# Mutating a nanobody against a Sphingomonas MoaD/ThiS family protein

The target, a MoaD/ThiS family protein from Sphingomonas: MKVRSYGKLADLLGQERIVHLQAPCTVAELRACLAAECPEAAQPLASRRVLACVGDLVVPDNHVVAPGETVEFLAPVSGG

The starting nanobody, numbered sequentially along the chain: QVQLQESGGGLVQAGGSLRLSCAASGSISSILASGWYRQAPGKQRELLASILLGAYIRYADSVKDRFTISRDNAKNTVYLQINSLKPEDTAVYYCNSVILDEDDDLKFYWGQGTQVTVSS

Here is the predicted structure of the unmutated complex.
């Protein structure tokens, strides 16, 4: 599964990452998988201010990601 | 509890402009994201523009040179300036916002929509 990261989150995860989690999966499951792969990102990934987008739409954590979709995580740019 | 209310729609001739507003009211700590959508009869709802975390602005290719999203944090209001309007822009325009309320709950809200009708 392809994940793109923005803001300070990109410094931890890279701008683009392949995650070993098969769709369909929820955004919540994806956050957990990323946090397990990169423990330094666990706290930012749990923040309510890090938004998930699919197809340019902001989606909630219970959103189901379809096969072939890319998930984007947007973190605050100016810090918080 | 939060409510979104769109306004600024109406009947306009082709080539005209409108400024749509989306006012959020209620128990709001911050507005994290807002987007503008439209839906014409018999068509799917289409994302037009979004402003995320005050820094990430995105536009659909179909409108990127004619529409501008902005927000006024003091008024909890998001705007869509829609210029050079064409008859194919006729639709109900909706705002959507991702809001952190005063109870620290993050929720998604939709407005009821405002009609934009563009005559030739």

All structures and binding outcomes described here were computed, and none was measured in an experiment.

Round 1. The mutation L106Y replaced a leucine in the nanobody's CDR3 that only grazed target Arg48. Predicted affinity increased, and the variant became the current lead. Tyr106 hydrogen-bonded to the backbone of Arg48 and packed against target Arg48, Leu51 and Pro60. Nearby, binder Asp104 gained packing against Arg48, while binder Phe108 lost touch with target Val59. The larger aromatic side chain probably filled space that leucine had left unused.

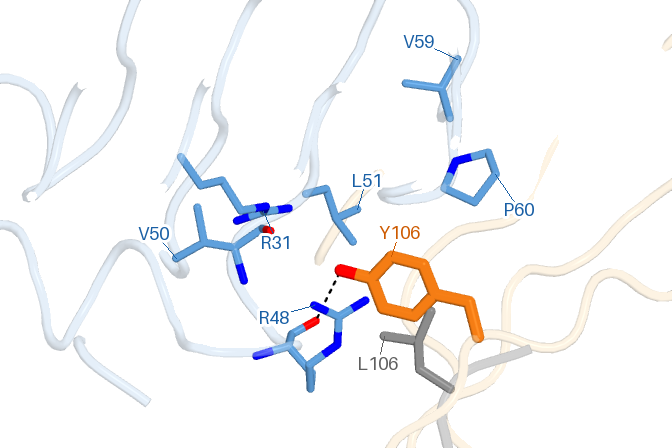
Close-up of L106Y with target Arg48, Leu51 and Pro60, showing the old side chain in gray, the new one in orange and the target's residues in blue. In every panel, a dashed line is a polar contact in that particular model; only those that persist from model to model count as bonds in the text.

Round 2. Two CDR2 mutations, A55P and R58Q, were made together on the lead. Binder Ala55 had rested against target Val77, and binder Arg58 had formed a salt bridge with target Glu72. The pair was strongly disfavored by the calculation, which found no reliable bound arrangement. Glutamine can hydrogen-bond but has no charge to offer a carboxylate, and proline restricts the backbone of a loop. Either could have been responsible, and this round did not separate them.

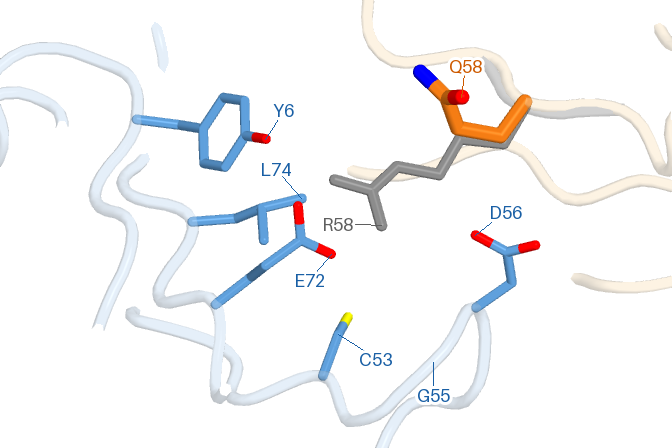
R58Q, overlaid on the earlier design's pose, with target Asp56 and Glu72.

Round 3. R58Y changed only the binder arginine that paired with target Glu72. The result was a large predicted loss, again without a dependable model of the complex. Tyrosine is long and has a polar tip, but like glutamine it is neutral. The simplest reading of both rounds was that this acidic part of the target, where Asp56 also lies, needed a positively charged partner.

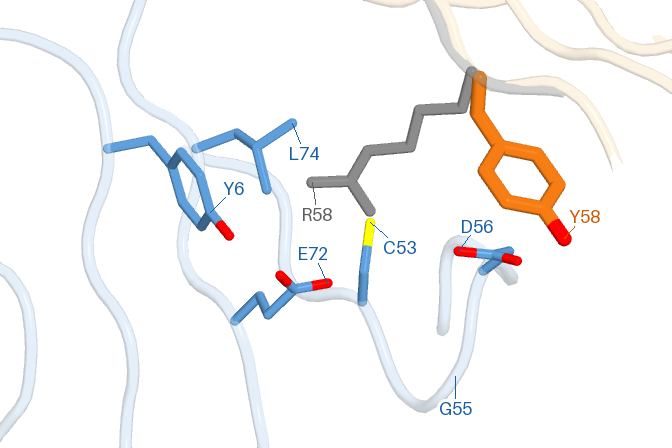
R58Y, placed on the earlier design's pose, near target Asp56 and Glu72.

Round 4. Y56R in CDR2 was combined with D104T in CDR3. Binder Tyr56 had packed against target Tyr6, Leu74, Ala75 and Val77 and hydrogen-bonded to the backbone of Gly7 and Ala75. Binder Asp104 had lain against target Arg48 and held it through a backbone hydrogen bond. This variant was predicted to bind much worse, and its placement on the target was uncertain. A flexible, charged arginine seemed a poor substitute for a ring in such nonpolar surroundings. However, threonine also removed a negative charge beside Arg48, so the loss could not be assigned to one mutation.

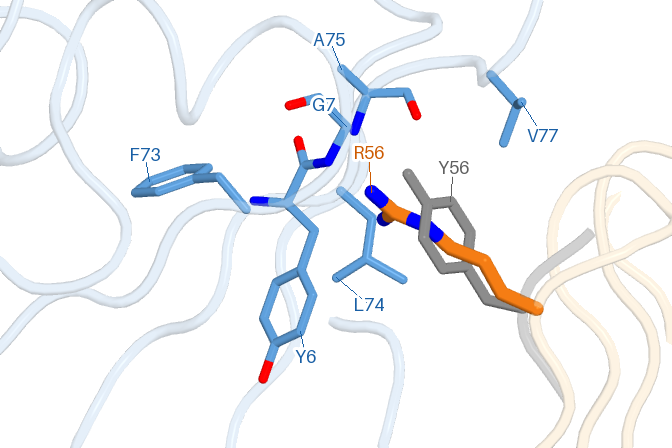
Y56R, superimposed on the earlier design's pose, with target Tyr6, Gly7, Leu74, Ala75 and Val77.

Round 5. L32S in CDR1 and L53I in CDR2 altered two binder leucines that both touched target Leu51. Leu53 also reached target Leu74, Ala75 and Pro76. Predicted affinity decreased sharply, and no trustworthy complex emerged. Serine gave up most of a hydrophobic side chain, while isoleucine kept leucine's volume but moved its branch next to the backbone. Either change, or both, may have spoiled the fit around Leu51.

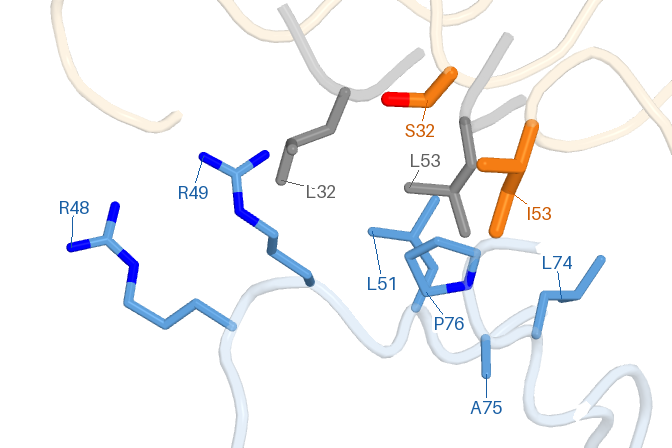
L53I and L32S beside target Leu51, Leu74, Ala75 and Pro76.

Round 6. With L53Y, an aromatic ring took the place of the binder leucine nestled among target Leu51, Leu74, Ala75 and Pro76. The calculation heavily disfavored it and could not settle on a binding mode. Unlike Leu106 in the first round, Leu53 was already well surrounded. There may have been no room for a longer, rigid side chain, and no suitable partner for its hydroxyl.

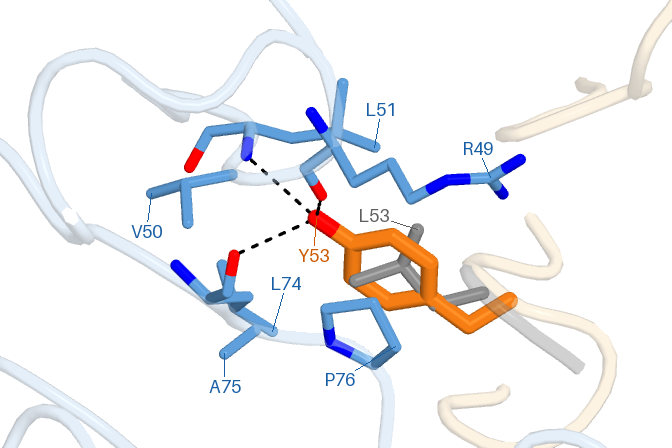
L53Y with target Leu51, Leu74, Ala75 and Pro76.

Round 7. A33V in CDR1 was paired with L53P in CDR2. Binder Ala33 had made only glancing contact with target Leu51 and Val58, whereas binder Leu53 sat against Leu51 and the stretch from Leu74 to Pro76. A large predicted loss followed, with no credible bound structure. Proline has less reach than leucine and could have distorted CDR2. Valine might also have crowded position 33, but it was not tested alone.

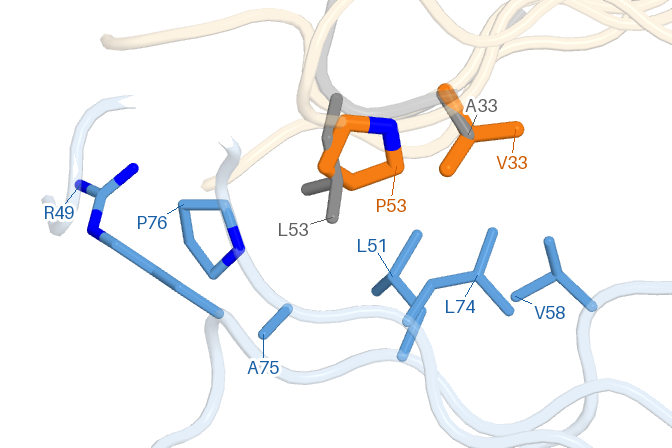
L53P and A33V, mapped onto the earlier design's pose, with target Leu51, Val58, Leu74 and Pro76.

Round 8. V98I added one carbon to a CDR3 side chain that packed against target Val58. Predicted affinity was essentially unchanged, so the current lead kept its valine. Ile98 touched the same target residue and found no new partner. Both side chains are nonpolar and branch close to the backbone, which probably made them interchangeable here.

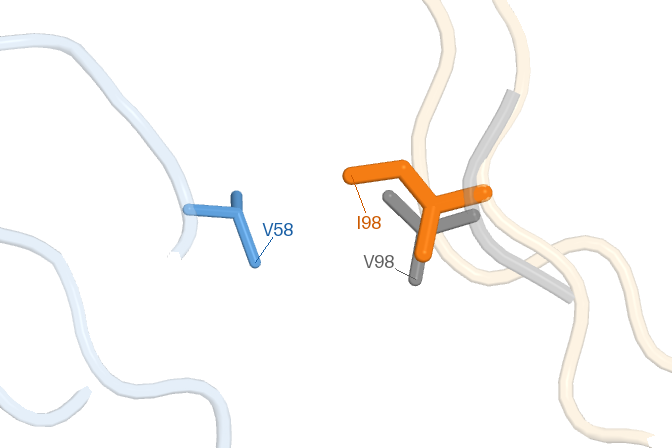
V98I next to target Val58.

Round 9. L100Y replaced the CDR3 leucine that lay against target Arg48. The variant was predicted to bind far worse, and the model could not place it with confidence. Aromatic rings often stack well on arginine, and the same substitution had helped at binder position 106. With no reliable contacts to inspect, the cause remained unclear, although the ring may have crowded a region already shared with binder Asp104 and Tyr106.

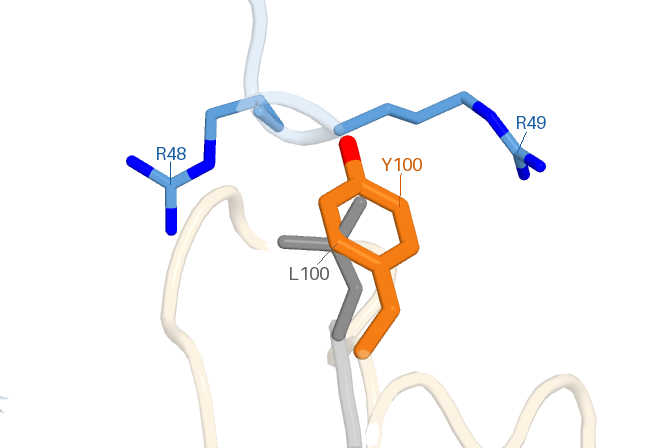
L100Y with target Arg48 and Arg49.

Round 10. L52N put a polar amide in place of the CDR2 leucine that touched target Leu74. This produced a steep drop in predicted affinity. Asn52 still contacted Leu74, but the interface shifted elsewhere. Binder Ala55 came away from target Val77, Asp104 stopped packing against target Arg48, and Tyr106 lost its hydrogen bond to the Arg48 backbone. A new salt bridge from binder Asp105 to Arg48 did not make up for this. Burying an amide against a hydrophobic surface was probably costly, even though the contact itself survived.

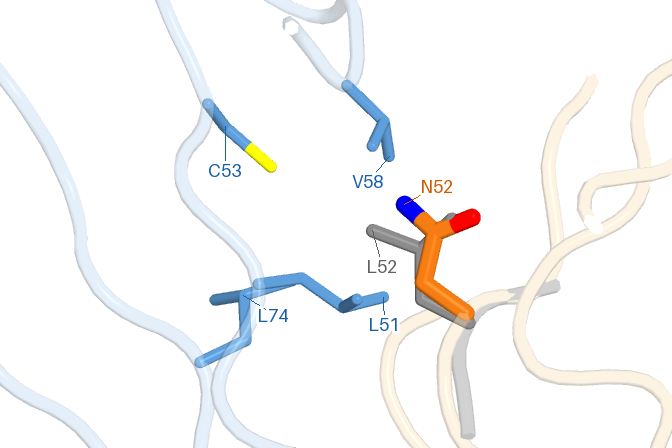
L52N with target Leu51, Cys53, Val58 and Leu74.

Round 11. F108W enlarged the CDR3 aromatic residue that rested on target Val58 and Pro60. It was favored by the calculation and joined L106Y in the current lead. Trp108 kept both contacts and also reached target Val59. The broader indole ring likely covered more of this nonpolar loop than phenylalanine could.

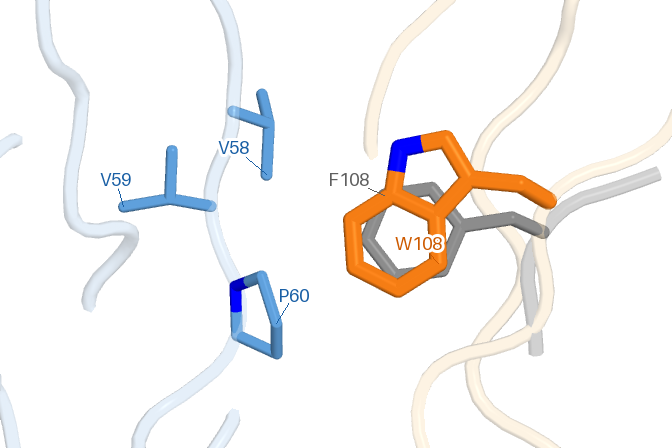
F108W against target Val58, Val59 and Pro60.

Round 12. S30Y and S34N changed two serines in CDR1. Binder Ser30 had hydrogen-bonded to target Arg49, while Ser34 had no consistent contact with the target. Together they gave a predicted gain, and both were carried forward. Tyr30 packed against Arg49 in place of the hydrogen bond, and Asn34 still had no lasting partner on the target. In CDR3, Tyr106 picked up target Val58, Val98 lost it, and Trp108 no longer reached Val59. A ring lying along the arginine was a plausible source of the gain, but Asn34 could have acted indirectly on the loops, so neither mutation could be credited alone.

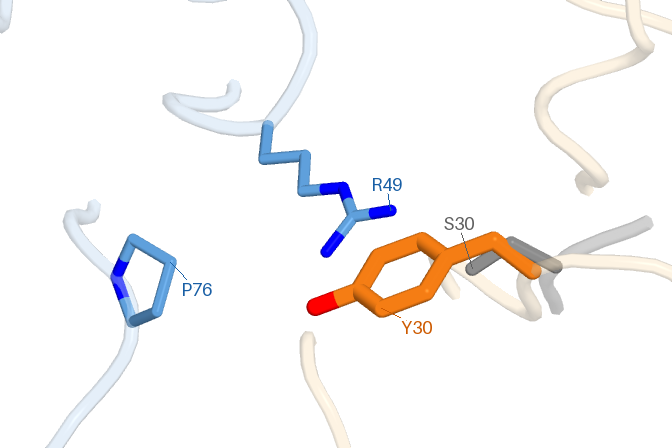
S30Y with target Arg49 and Pro76.

Round 13. L53V, made on this updated lead, shortened the binder leucine that contacted target Leu51, Leu74, Ala75 and Pro76. Predicted affinity fell substantially, and the calculation yielded no convincing complex. Valine is hydrophobic, so nonpolar character alone was apparently not enough. Its shorter side chain, branched beside the backbone, probably could not span the patch.

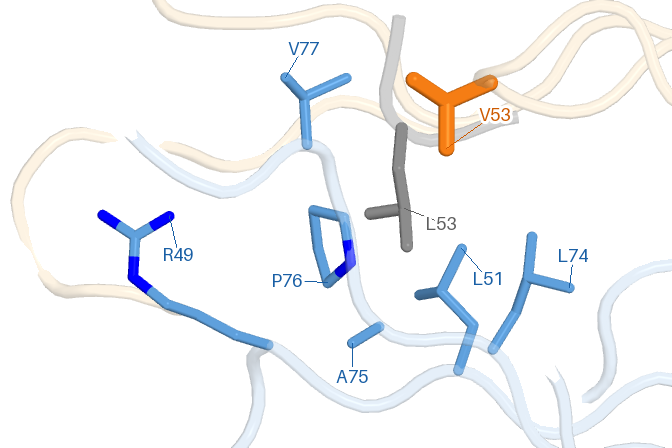
L53V near target Leu51, Leu74, Ala75 and Pro76.

Round 14. L53T placed threonine at the same binder position, where leucine bridged target Leu51 and residues 74 to 76. It too was strongly disfavored by the calculation and lacked a well-defined binding mode. Threonine resembles valine in shape and adds a hydroxyl that is costly to bury. With the larger tyrosine and the smaller valine and threonine each giving a predicted loss alone, this site appeared to select for leucine's particular size and shape.

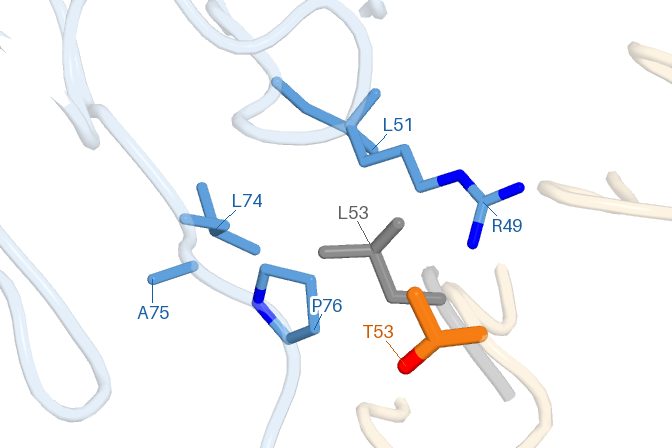
L53T, set onto the earlier design's pose, with target Leu51, Leu74, Ala75 and Pro76.

Round 15. W108V exchanged the CDR3 tryptophan lying on target Val58 and Pro60 for a small aliphatic residue. The outcome was a large predicted loss. Val108 made no sustained contact with the target, presumably because it was too short to get there. This agreed with round 11: at this position, the predictions followed side-chain size, from valine through phenylalanine to tryptophan.

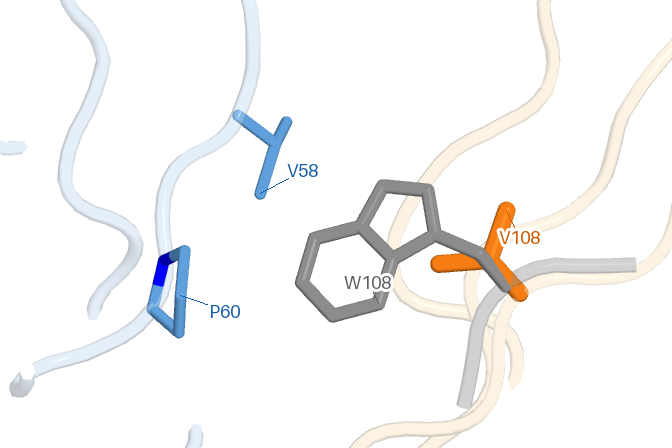
W108V with target Val58 and Pro60.

Round 16. L52F in CDR2 and Y106W in CDR3 enlarged two side chains at once. Binder Leu52 had touched target Leu74. Binder Tyr106 had packed against target Arg48, Leu51 and Val58 and hydrogen-bonded to the Arg48 backbone. The double mutant was predicted to bind much worse. Yet Phe52 kept Leu74 and added target Leu51, Cys53, Asp56 and Val58, and Trp106 retained all of the tyrosine's interactions. The contacts did not explain the loss. Crowding between bulky rings and the target was possible, but neither mutation was tested separately.

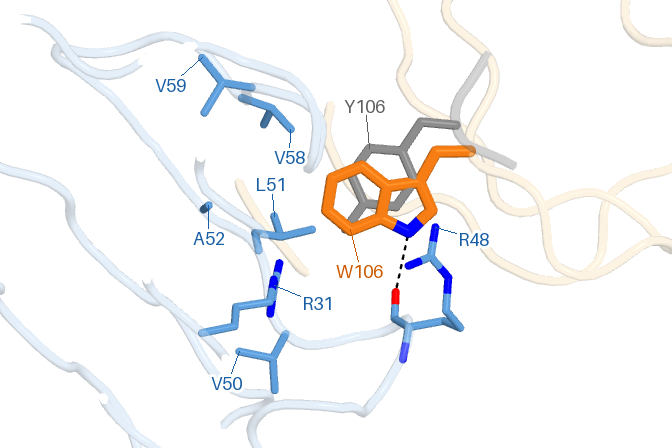
Y106W with target Arg48, Leu51 and Val58.

The best design overall was the lead from round 12, carrying S30Y, S34N, L106Y and F108W. It was predicted to bind far better than the starting nanobody, and its interface was modelled with confidence.

Its sequence: QVQLQESGGGLVQAGGSLRLSCAASGSISYILANGWYRQAPGKQRELLASILLGAYIRYADSVKDRFTISRDNAKNTVYLQINSLKPEDTAVYYCNSVILDEDDDYKWYWGQGTQVTVSS

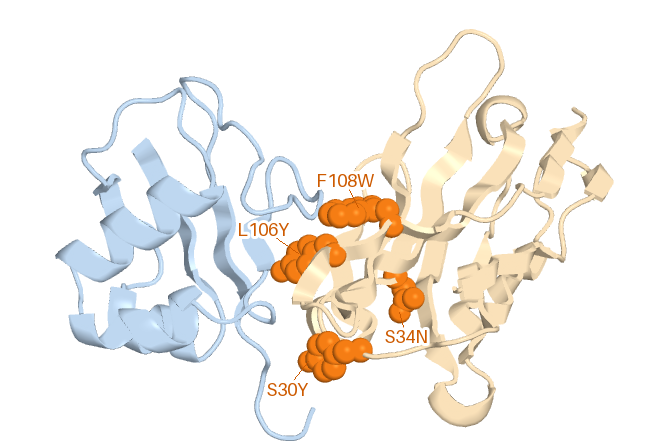
The whole final complex, with the target in pale blue, the nanobody in pale orange and the side chains that differ from the start as orange spheres.

Against this target, the predictions favor a closely fitted CDR2 flanked by aromatic residues from the other loops. Binder position 53 calls for leucine against target Leu51, Leu74, Ala75 and Pro76, and position 52 for leucine against Leu74. Binder Tyr56 combines packing on target Tyr6, Leu74 and Val77 with hydrogen bonds to the backbone of Gly7 and Ala75, though it was never changed alone. Position 58 appears to need a positive charge, supplied by an arginine that pairs with target Asp56 and Glu72.

In CDR3, the predictions favor tyrosine at 106, against target Arg48, Leu51 and Val58, tryptophan at 108, over Val58 and Pro60, and leucine at 100, beside Arg48. Position 98 accepts valine or isoleucine. In CDR1, Tyr30 on target Arg49 is favored in combination with Asn34. Binder Leu32 and Asp104 and the framework residues Tyr37 and Leu47 complete the modelled interface, but their individual contributions are unknown.

The calculations argue against resizing binder Leu53, making position 52 polar, neutralizing position 58, shrinking position 108 or putting tyrosine at 100. Added bulk is favored only at certain sites, and more contacts do not by themselves mean better predicted binding.